# Antibody mutations against a Bacteroidales FMN-binding domain protein

A loop tyrosine, its large ring set between a glycine and an alanine, is the most distinctive residue of this site on an FMN-binding domain-containing protein from Bacteroidales. The binder is an antibody Fv. Every structure and binding outcome described here is computed, not measured.

Target: MKIRNLLLTAAAVTTAAVAMTSGGSADDVMTRSADGTYVVNTTTLAPTVKGYAGATPLKIHIKNDRVVKIEALPNRESHNLFLRAEKGLFGKWTGKHVGEASKQKVDAVSGATYSSNAIKENVKRGLSYYRKHKK

Starting design: VH: EVQLVQSGAEVKKPGASVKVSCKASGYNFTTSQMHWVRQAPGQGLEWIGGIDLLLDTTKYRRKFQGRVTMTADTSTSTVYMELSSLRSEDTAVYYCTRVTGRGLNPSLEYWGQGTLVTVSS VL: DVQVTQSPSSLSASVGDRVTITCRSSQSSGGGNGGPDPSWYLHKPGKAPQLLIYGASNRASGVPDRFSGSGSGTDFTLTISSLQPEDFATYYCLQLRYNSFTFGQGTKVEIK

A model of the two together, with the target as the first chain:
């Protein structure tokens, strides 16, 4: 009799984003779902921006010109420090109209200054992209 | 694929200005950054500055602040670098270069062919 | 401002030699102070610079595997394991800090 040691933990939470043709075509940076939610992926928008160890790309979900969710993409930051920055910062923009969010001044989270500044720049660039490319 | 094509060589007198163009193709121009680098004879590579086309902002190396202006024309996918109050030490080959974020790290992967600017009396 | 110093400033070598070039910055780029890992470039007279290495250790597309990069913090190294005739050039490391690029002063690799 063989003791099977099976550790199967695969949680792939896939947020299904339905790409739509918007005024011509969807692009790699911004998609629009059937329910009118835009998702802006900042991966290519901040090529010179780095936190402590690397880039901090985000997905910014926007519906009715309002930030509804900010989601971190994979990065190489210290897990604990990035979580502190995430918890201290994402709520500063979430729920706000993009015009207000774009103008908002946001302080870095103490002890996570590099991650905080990278997050802030990614949000700034993502909102700028949205405002220039939405219809 | 990605191409950066610069304007031709220029000969200028001291005190004049020069405006070098860089026409881009093969990528999303309006979300990118374009930077300028020069090499004077017998010298190394020197970063001059860059223009961020997403944010509509510029950043210049301190020594060029006040003498350099970078602009863009999105209808022609062209970036311009203008350097004023030219001096003999501004004689150099000027390159435009596009920043790429390969993986999570930036690099200057694509370069224009270079534009020789000669400043002589 | 960030200062980036390459060593040596020049060297003479023969085809087949192993060449090591170092890049040291006055501020950390790869682990502290928020700067990205550096990139390395090859430059020959009359040609545009060519990207060799990005992110300290990743070869760019089409770059031969005799080129390798390593290092972290303030100290980074480019190694050419077996120098070829086309490798005689000037090599530059590049660091990004506070939205400003800084090149090292260059290392000229000459044929002996």
């Amino acid at each position: 009799m063989k003791i099977r040691n099976l550790l199967l933990t695969a949680a792939a939470v896939t947020t299904a984003a339905v790409a739509m043709t918007s005024g011509g075509s969807a692009d790699d940076v911004m998609t629009r779902s059937a329910d009118g939610t835009y998702v802006v992926n900042t991966t290519t928008l901040a090529p010179t921006v780095k936190g402590y160890a690397g880039a901090t790309p985000l997905k910014i979900h926007i519906k009715n010109d309002r930030v509804v969710k900010i989601e971190a993409l994979p990065n190489r930051e210290s897990h604990n420090l990035f979580l502190r920055a995430e918890k201290g910062l994402f709520g500063k923009w979430t729920g706000k109209h993009v015009g207000e969010a774009s103008k908002q001044k946001v302080d870095a989270v103490s002890g996570a200054t590099y991650s905080s500044n990278a997050i802030k720049e990614n949000v700034k660039r993502g909102l700028s992209y949205y405002r220039k490319h939405k219809k | 694929e990605v191409q950066l094509v610069q304007s031709g060589a220029e000969v200028k007198k001291p005190g004049a200005s020069v405006k070098v163009s860089c026409k881009a193709s093969g990528y999303n121009f309006t979300t990118s950054q374009m930077h300028w680098v020069r090499q004077a004879p017998g010298q190394g590579l020197e970063w001059i500055g860059g223009i961020d086309l997403l944010l509509d902002t510029t950043k210049y190396r301190r020594k060029f602040q006040g003498r350099v202006t970078m602009t863009a024309d999105t209808s022609t996918s062209t970036v311009y670098m203008e350097l004023s109050s030219l001096r003999s030490e501004d004689t150099a080959v000027y390159y435009c270069t596009r920043v790429t974020g390969r993986g999570l790290n930036p690099s200057l992967e694509y370069w224009g062919q270079g534009t020789l600017v000669t400043v002589s009396s | 401002d960030v200062q980036v110093t390459q060593s040596p400033s020049s060297l003479s070598a023969s085809v087949g030699d192993r060449v090591t070039i170092t890049c040291r910055s006055s501020q950390s780029s790869g682990g502290g102070n928020g700067g990205p890992d550096p990139s390395w470039y090859l430059h020959k007279p009359g040609k545009a610079p060519q990207l060799l290495i990005y992110g300290a250790s990743n070869r760019a597309s089409g770059v031969p595997d005799r080129f390798s990069g390593s290092g972290s913090g303030t100290d980074f190294t480019l190694t050419i394991s077996s120098l070829q005739p086309e490798d005689f050039a000037t090599y530059y490391c590049l660091q990004l800090r506070y939205n400003s690029f800084t090149f090292g002063q260059g290392t000229k690799v000459e044929i002996k």

Numbering is sequential along each chain. Each trial is compared with the parent sequence, meaning the best design at that point.

## Trial 1: heavy G101→V + light G31→V

These glycines, in CDR-H3 and CDR-L1 respectively, have no assignable contacts because the starting design cannot be placed reliably on the target. Calculations indicate that the pair strongly favors complex formation, and both mutations are kept. Heavy V101 rests against target P47, and light V31 against target Y52. Added nonpolar surface plausibly suits both rings, though this trial cannot divide the credit.

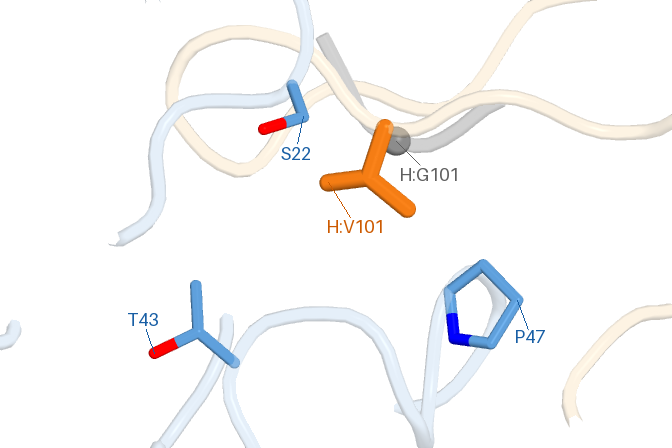
Heavy G101→V, with the old binder overlaid on the new pose, shows the old residue in gray, the new in orange, and target S22, T43 and P47 in blue. Dashes in these pictures mark polar contacts in a single prediction; the text counts only contacts that most of the models share.

## Trial 2: light F101→Y

Light F101 in CDR-L3 lies against target T48. Tyrosine here is likely a setback, so phenylalanine stays. The variant has no reliable pose, perhaps because the added hydroxyl is hard to accommodate beside the target loop.

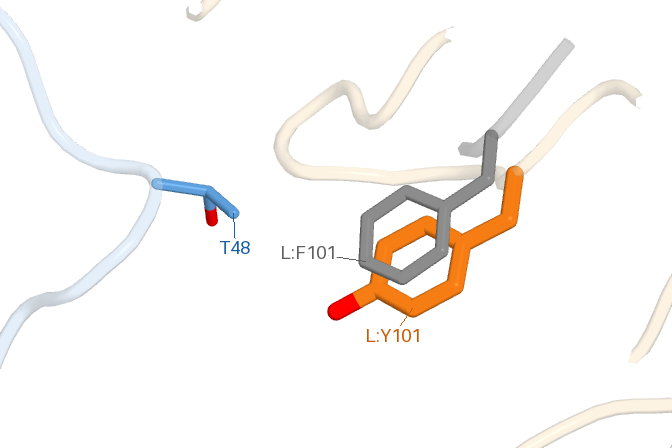
Light F101→Y is shown with target T48.

## Trial 3: heavy L54→M

Methionine replaces a CDR-H2 leucine that nestles among target L45, R125, S128 and Y129 and hydrogen-bonds through its backbone to target K132. The predicted outcome for binding is a steep decline, and leucine stays. No dependable pose emerges, suggesting that this mostly helical patch prefers branched leucine to a longer, more flexible chain.

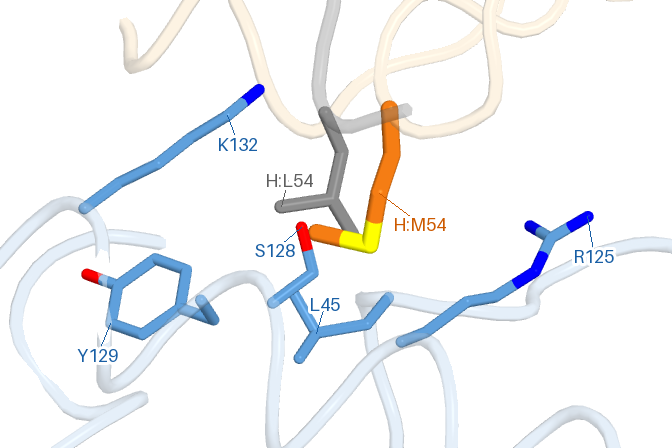
Heavy L54→M appears among target L45, R125, S128, Y129 and K132.

## Trial 4: light V31→D

Light V31 contacts target Y52. Should the binder carry aspartate here, its affinity is expected to hold about steady, so valine remains. Aspartate finds no lasting partner and the pose shifts. Heavy Q33 gains a hydrogen bond to target T48, while those from heavy T30 to target H133 and the light G32 backbone to target K50 disappear. These changes may offset one another.

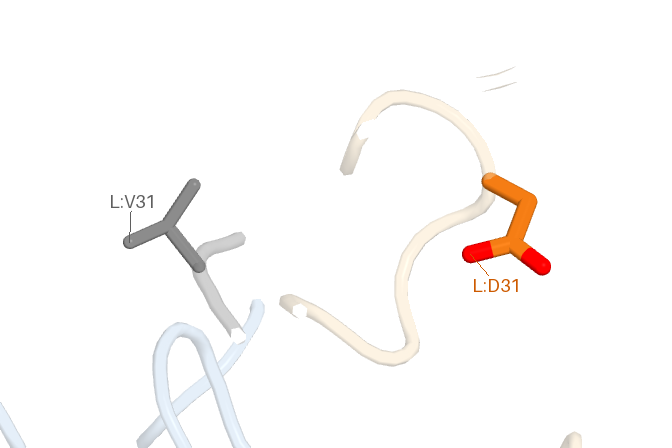
Light V31→D is shown with the old binder overlaid on the new pose and no target residue close enough to draw.

## Trial 5: light G34→D

Light G34 in CDR-L1 makes a backbone hydrogen bond to target K50. Introduced into the parent sequence, aspartate produces essentially no net change in predicted binding and is not kept. It only grazes the lysine, forming no salt bridge. In the shifted pose, light G32 loses backbone bonds to target K50 and Y52, and light N33 leaves target Y114. A bond from heavy Q33 to target T48 may compensate.

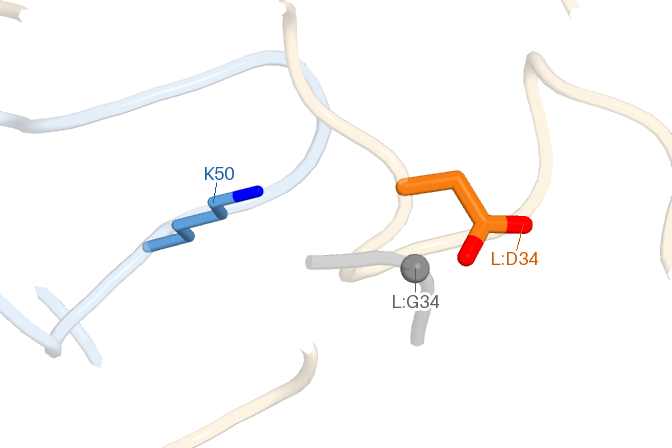
Light G34→D is shown with target K50.

## Trial 6: light L96→I

Light L96 in CDR-L3 has no consistent target contact. Calculations indicate that isoleucine favors complex formation, and it is carried forward. The pose adjusts, light I96 meets target T48, and heavy Q33 hydrogen-bonds to the same threonine. That bond also appears in two neutral variants, so the likelier explanation is that branching nearer the backbone improves the fit.

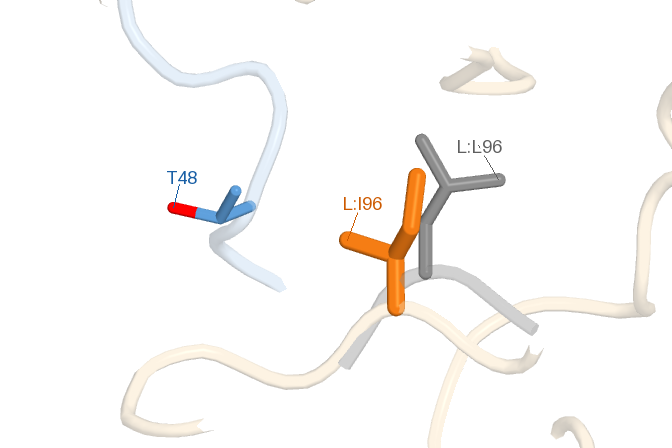
Light L96→I appears beside target T48.

## Trial 7: heavy R98→T + light F101→Y

Heavy R98 in CDR-H3 brushes target G24, while light F101 rests on target T48. The pair is likely a major setback and is dropped. Threonine makes no stable contact, and tyrosine scarcely reaches target T48. Despite some new contacts, the shifted pose breaks the heavy Q33 bond and separates heavy L104 from target A55 and P57. Tyrosine is already unfavorable alone, but the threonine's share is unresolved.

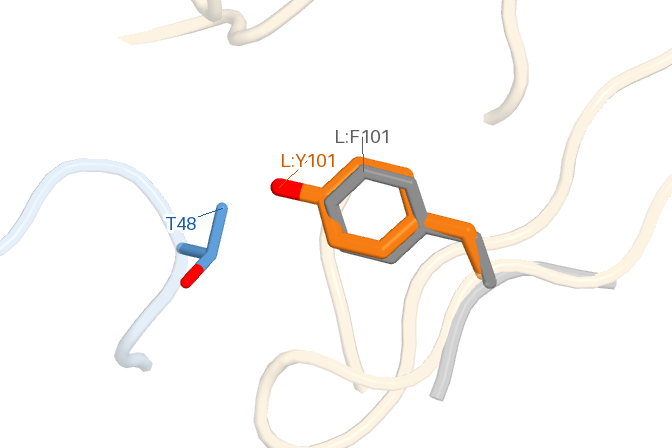
Light F101→Y is shown with target T48, the old binder overlaid on the new pose.

## Trial 8: heavy V101→G

Heavy V101, which sits against target P47, returns to glycine. The modelled outcome for binding is a large decline, so valine stays. Glycine makes only glancing contact and the pose moves. This isolates one mutation from trial 1 and supports the inference that covering the proline ring matters.

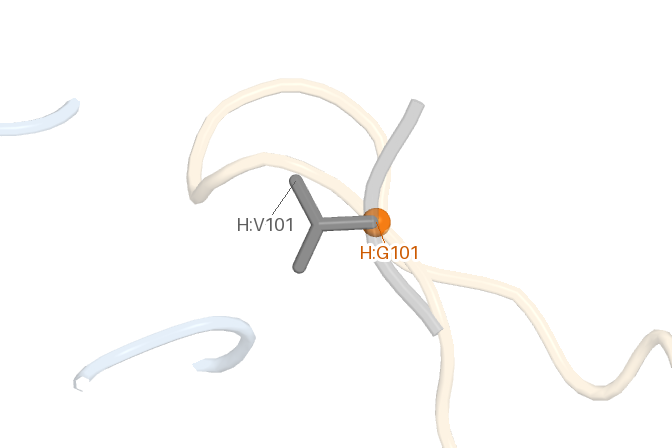
Heavy V101→G is shown with the old binder overlaid on the new pose and no target residue within drawing range.

## Trial 9: heavy D56→N + light G34→L

Heavy D56 in CDR-H2 forms a salt bridge with target K132, and the light G34 backbone bonds to target K50. Should the binder carry both mutations, its affinity is predicted to fall sharply, so neither is kept. Asparagine only skims target K132, leucine has no steady partner, and heavy L104 trades target A55 for R76. Either the lost charge pair or added bulk in CDR-L1 could be responsible.

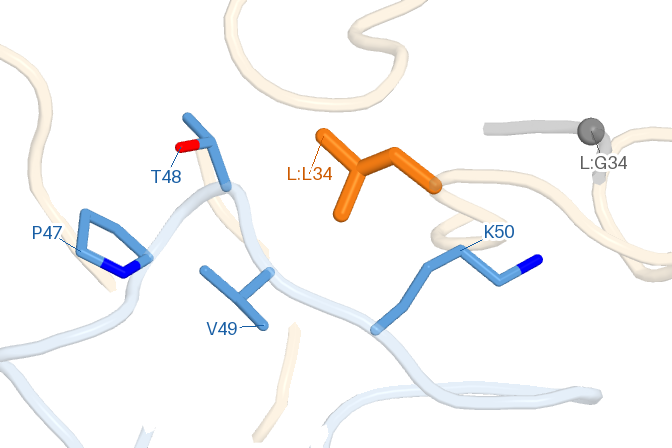
Light G34→L appears with target P47, T48, V49 and K50, the old binder overlaid on the new pose.

## Trial 10: heavy P106→M

Heavy P106 in CDR-H3 lies against target P47. Introduced into the parent sequence, methionine produces a large loss in computed binding and is discarded. The variant cannot be placed with confidence. Proline restricts the backbone, so it may hold this loop in shape as well as supply contact surface.

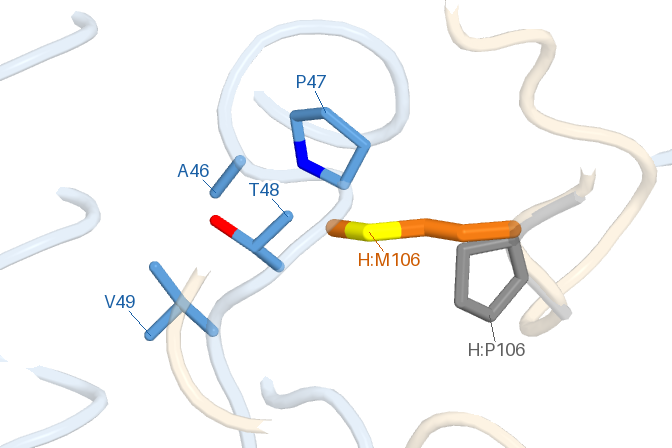
Heavy P106→M appears with target A46, P47, T48 and V49, the variant overlaid on the earlier pose.

## Trial 11: light R97→Q

Light R97 in CDR-L3 has only marginal contact with target T48. Calculations indicate that glutamine disfavors complex formation, and it is not adopted. Glutamine makes no persistent contact, but so small a difference does not explain the result.

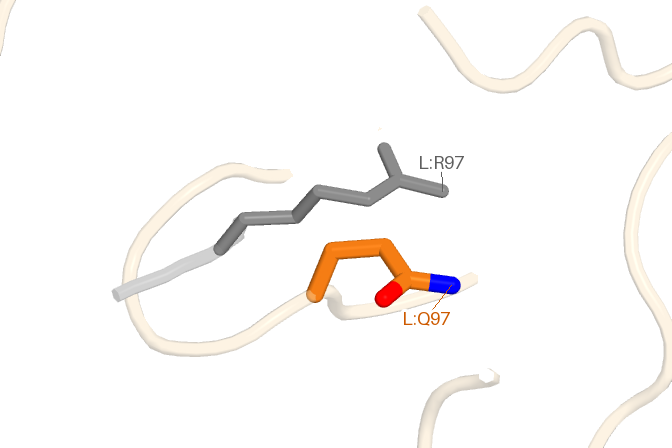
Light R97→Q is shown with no target residue near enough to draw.

## Trial 12: heavy D52→G + heavy G103→V

Heavy D52 in CDR-H2 forms a salt bridge with target R125, and heavy G103 in CDR-H3 grazes target T43. The combination is likely a severe setback and is dropped. Neither replacement holds a contact, and the shifted pose loses backbone bonds from heavy L53 to target K132 and light G34 to target K50. The missing salt bridge is a plausible cause, though valine could also distort CDR-H3.

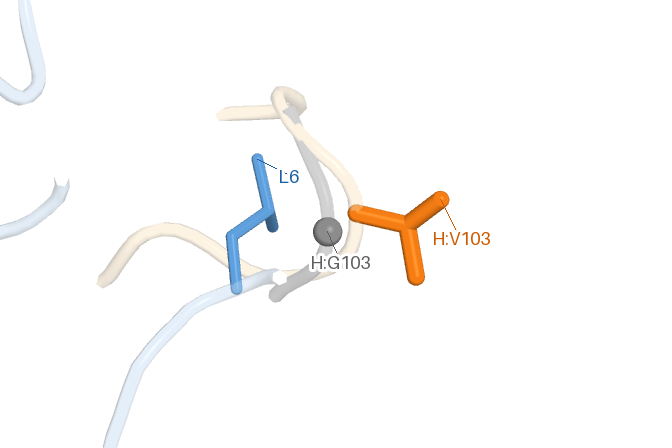
Heavy G103→V is shown with target L6, the old binder overlaid on the new pose.

## Trial 13: light V31→I + light R97→G

Two marginal contacts change together: light V31 now only brushes target Y52, as light R97 does target T48. The predicted outcome for binding is an improvement, and both mutations are kept. In the adjusted pose, isoleucine settles against the tyrosine, while glycine stays at the fringe of the threonine. Isoleucine's extra carbon may improve packing, or glycine may relax CDR-L3; neither effect is isolated.

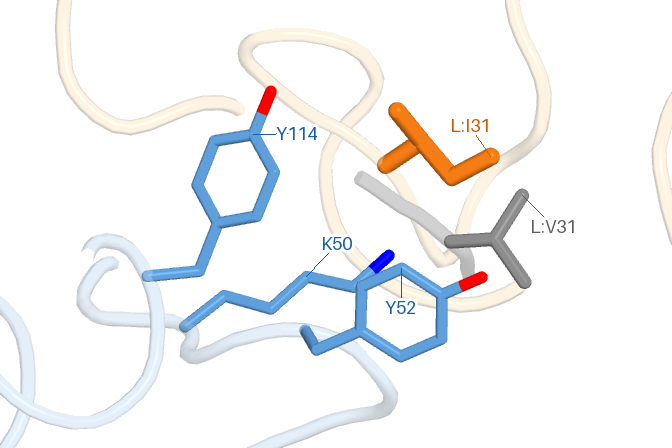
Light V31→I appears with target K50, Y52 and Y114.

## Trial 14: heavy L104→D

Heavy L104 in CDR-H3 fits among target loop residues A55, P57, N75 and R76. Should the binder carry aspartate here, its affinity is expected to fall steeply, so leucine stays. As the pose shifts, aspartate forms a salt bridge with target R76, touches target A55 and hydrogen-bonds to its backbone, and bonds through its own backbone to target K50. These polar contacts apparently cannot repay the lost nonpolar packing and the cost of stripping water from a charge.

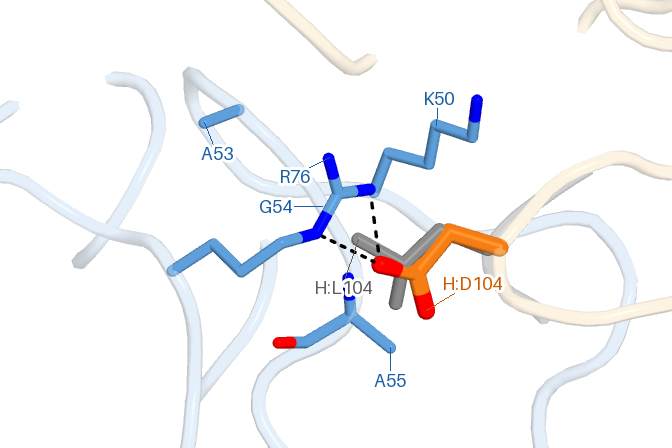
Heavy L104→D appears with target K50, A53, G54, A55 and R76, the old binder overlaid on the new pose.

## Trial 15: heavy N105→D

Heavy N105 in CDR-H3 has no regular target partner. Introduced into the parent sequence, aspartate produces a gain in predicted binding and is kept. It forms a salt bridge with target R76, although heavy T30 loses its bond to target H133. The charge probably helps here because it reaches the arginine without sacrificing the neighboring leucine.

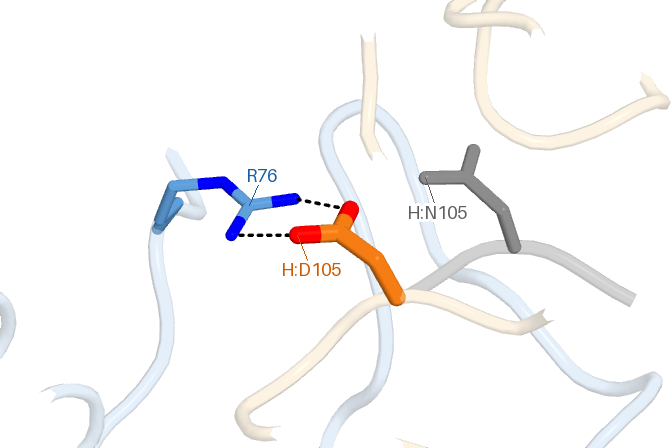
Heavy N105→D is shown with target R76.

## Trial 16: heavy L104→G + light G30→Y

Heavy L104 still contacts target A55, P57, N75 and R76, while light G30 in CDR-L1 skims target Y52 and Y114. Calculations indicate that the pair strongly disfavors complex formation, and neither mutation is kept. Glycine scarcely reaches target A55, and tyrosine only grazes target K50. Light I96 loses its backbone bond to that lysine, though some packing appears elsewhere. A cost from removing leucine would agree with trial 14, but tyrosine may contribute.

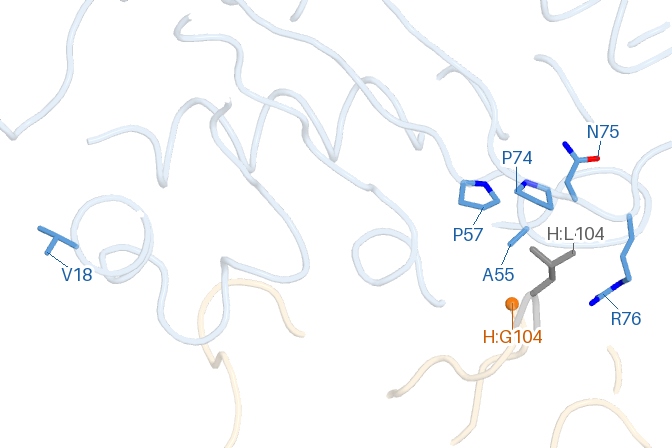
Heavy L104→G appears with target V18, A55, P57, P74, N75 and R76.

## The resulting design and what the target wants

The best design comes from trial 15 and is predicted to bind far better than the start. It carries heavy G101→V + heavy N105→D + light G31→I + light L96→I + light R97→G.

Final design: VH: EVQLVQSGAEVKKPGASVKVSCKASGYNFTTSQMHWVRQAPGQGLEWIGGIDLLLDTTKYRRKFQGRVTMTADTSTSTVYMELSSLRSEDTAVYYCTRVTVRGLDPSLEYWGQGTLVTVSS VL: DVQVTQSPSSLSASVGDRVTITCRSSQSSGIGNGGPDPSWYLHKPGKAPQLLIYGASNRASGVPDRFSGSGSGTDFTLTISSLQPEDFATYYCLQIGYNSFTFGQGTKVEIK

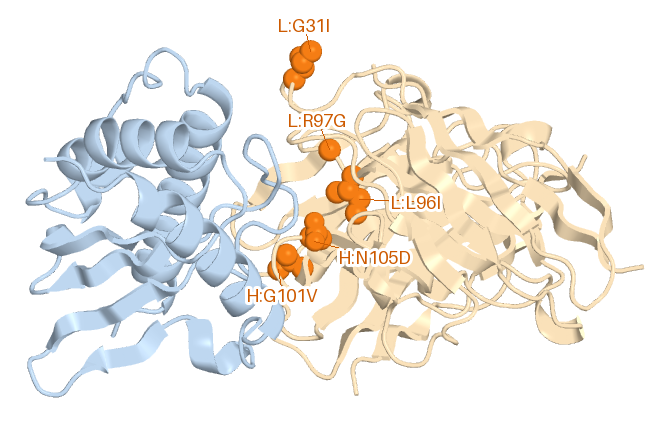
The whole final complex shows the target in pale blue and the binder in pale orange, with side chains that differ from the start as orange spheres.

Along the target's loops, the predictions favor closely fitted nonpolar side chains: heavy V101 on target P47, light I96 and F101 on target T48, and heavy L104 among target A55, P57, N75 and R76. They also favor keeping heavy P106, which finally rests against target K50, and pairing heavy D105 with target R76. Light I31 and G97 are supported only as a pair.

On the helical side, they favor heavy L54, flanked by the acidic heavy D52 and D56 facing target R125 and K132 respectively, though neither salt bridge is tested alone. Light Y98 contacts target V49 and E121 but remains untested.

The predictions argue against methionine at heavy 54 or 106, glycine at heavy 101, tyrosine at light 101, glutamine at light 97, and aspartate at heavy 104. They favor added charge where it finds a partner and leaves the nonpolar packing intact.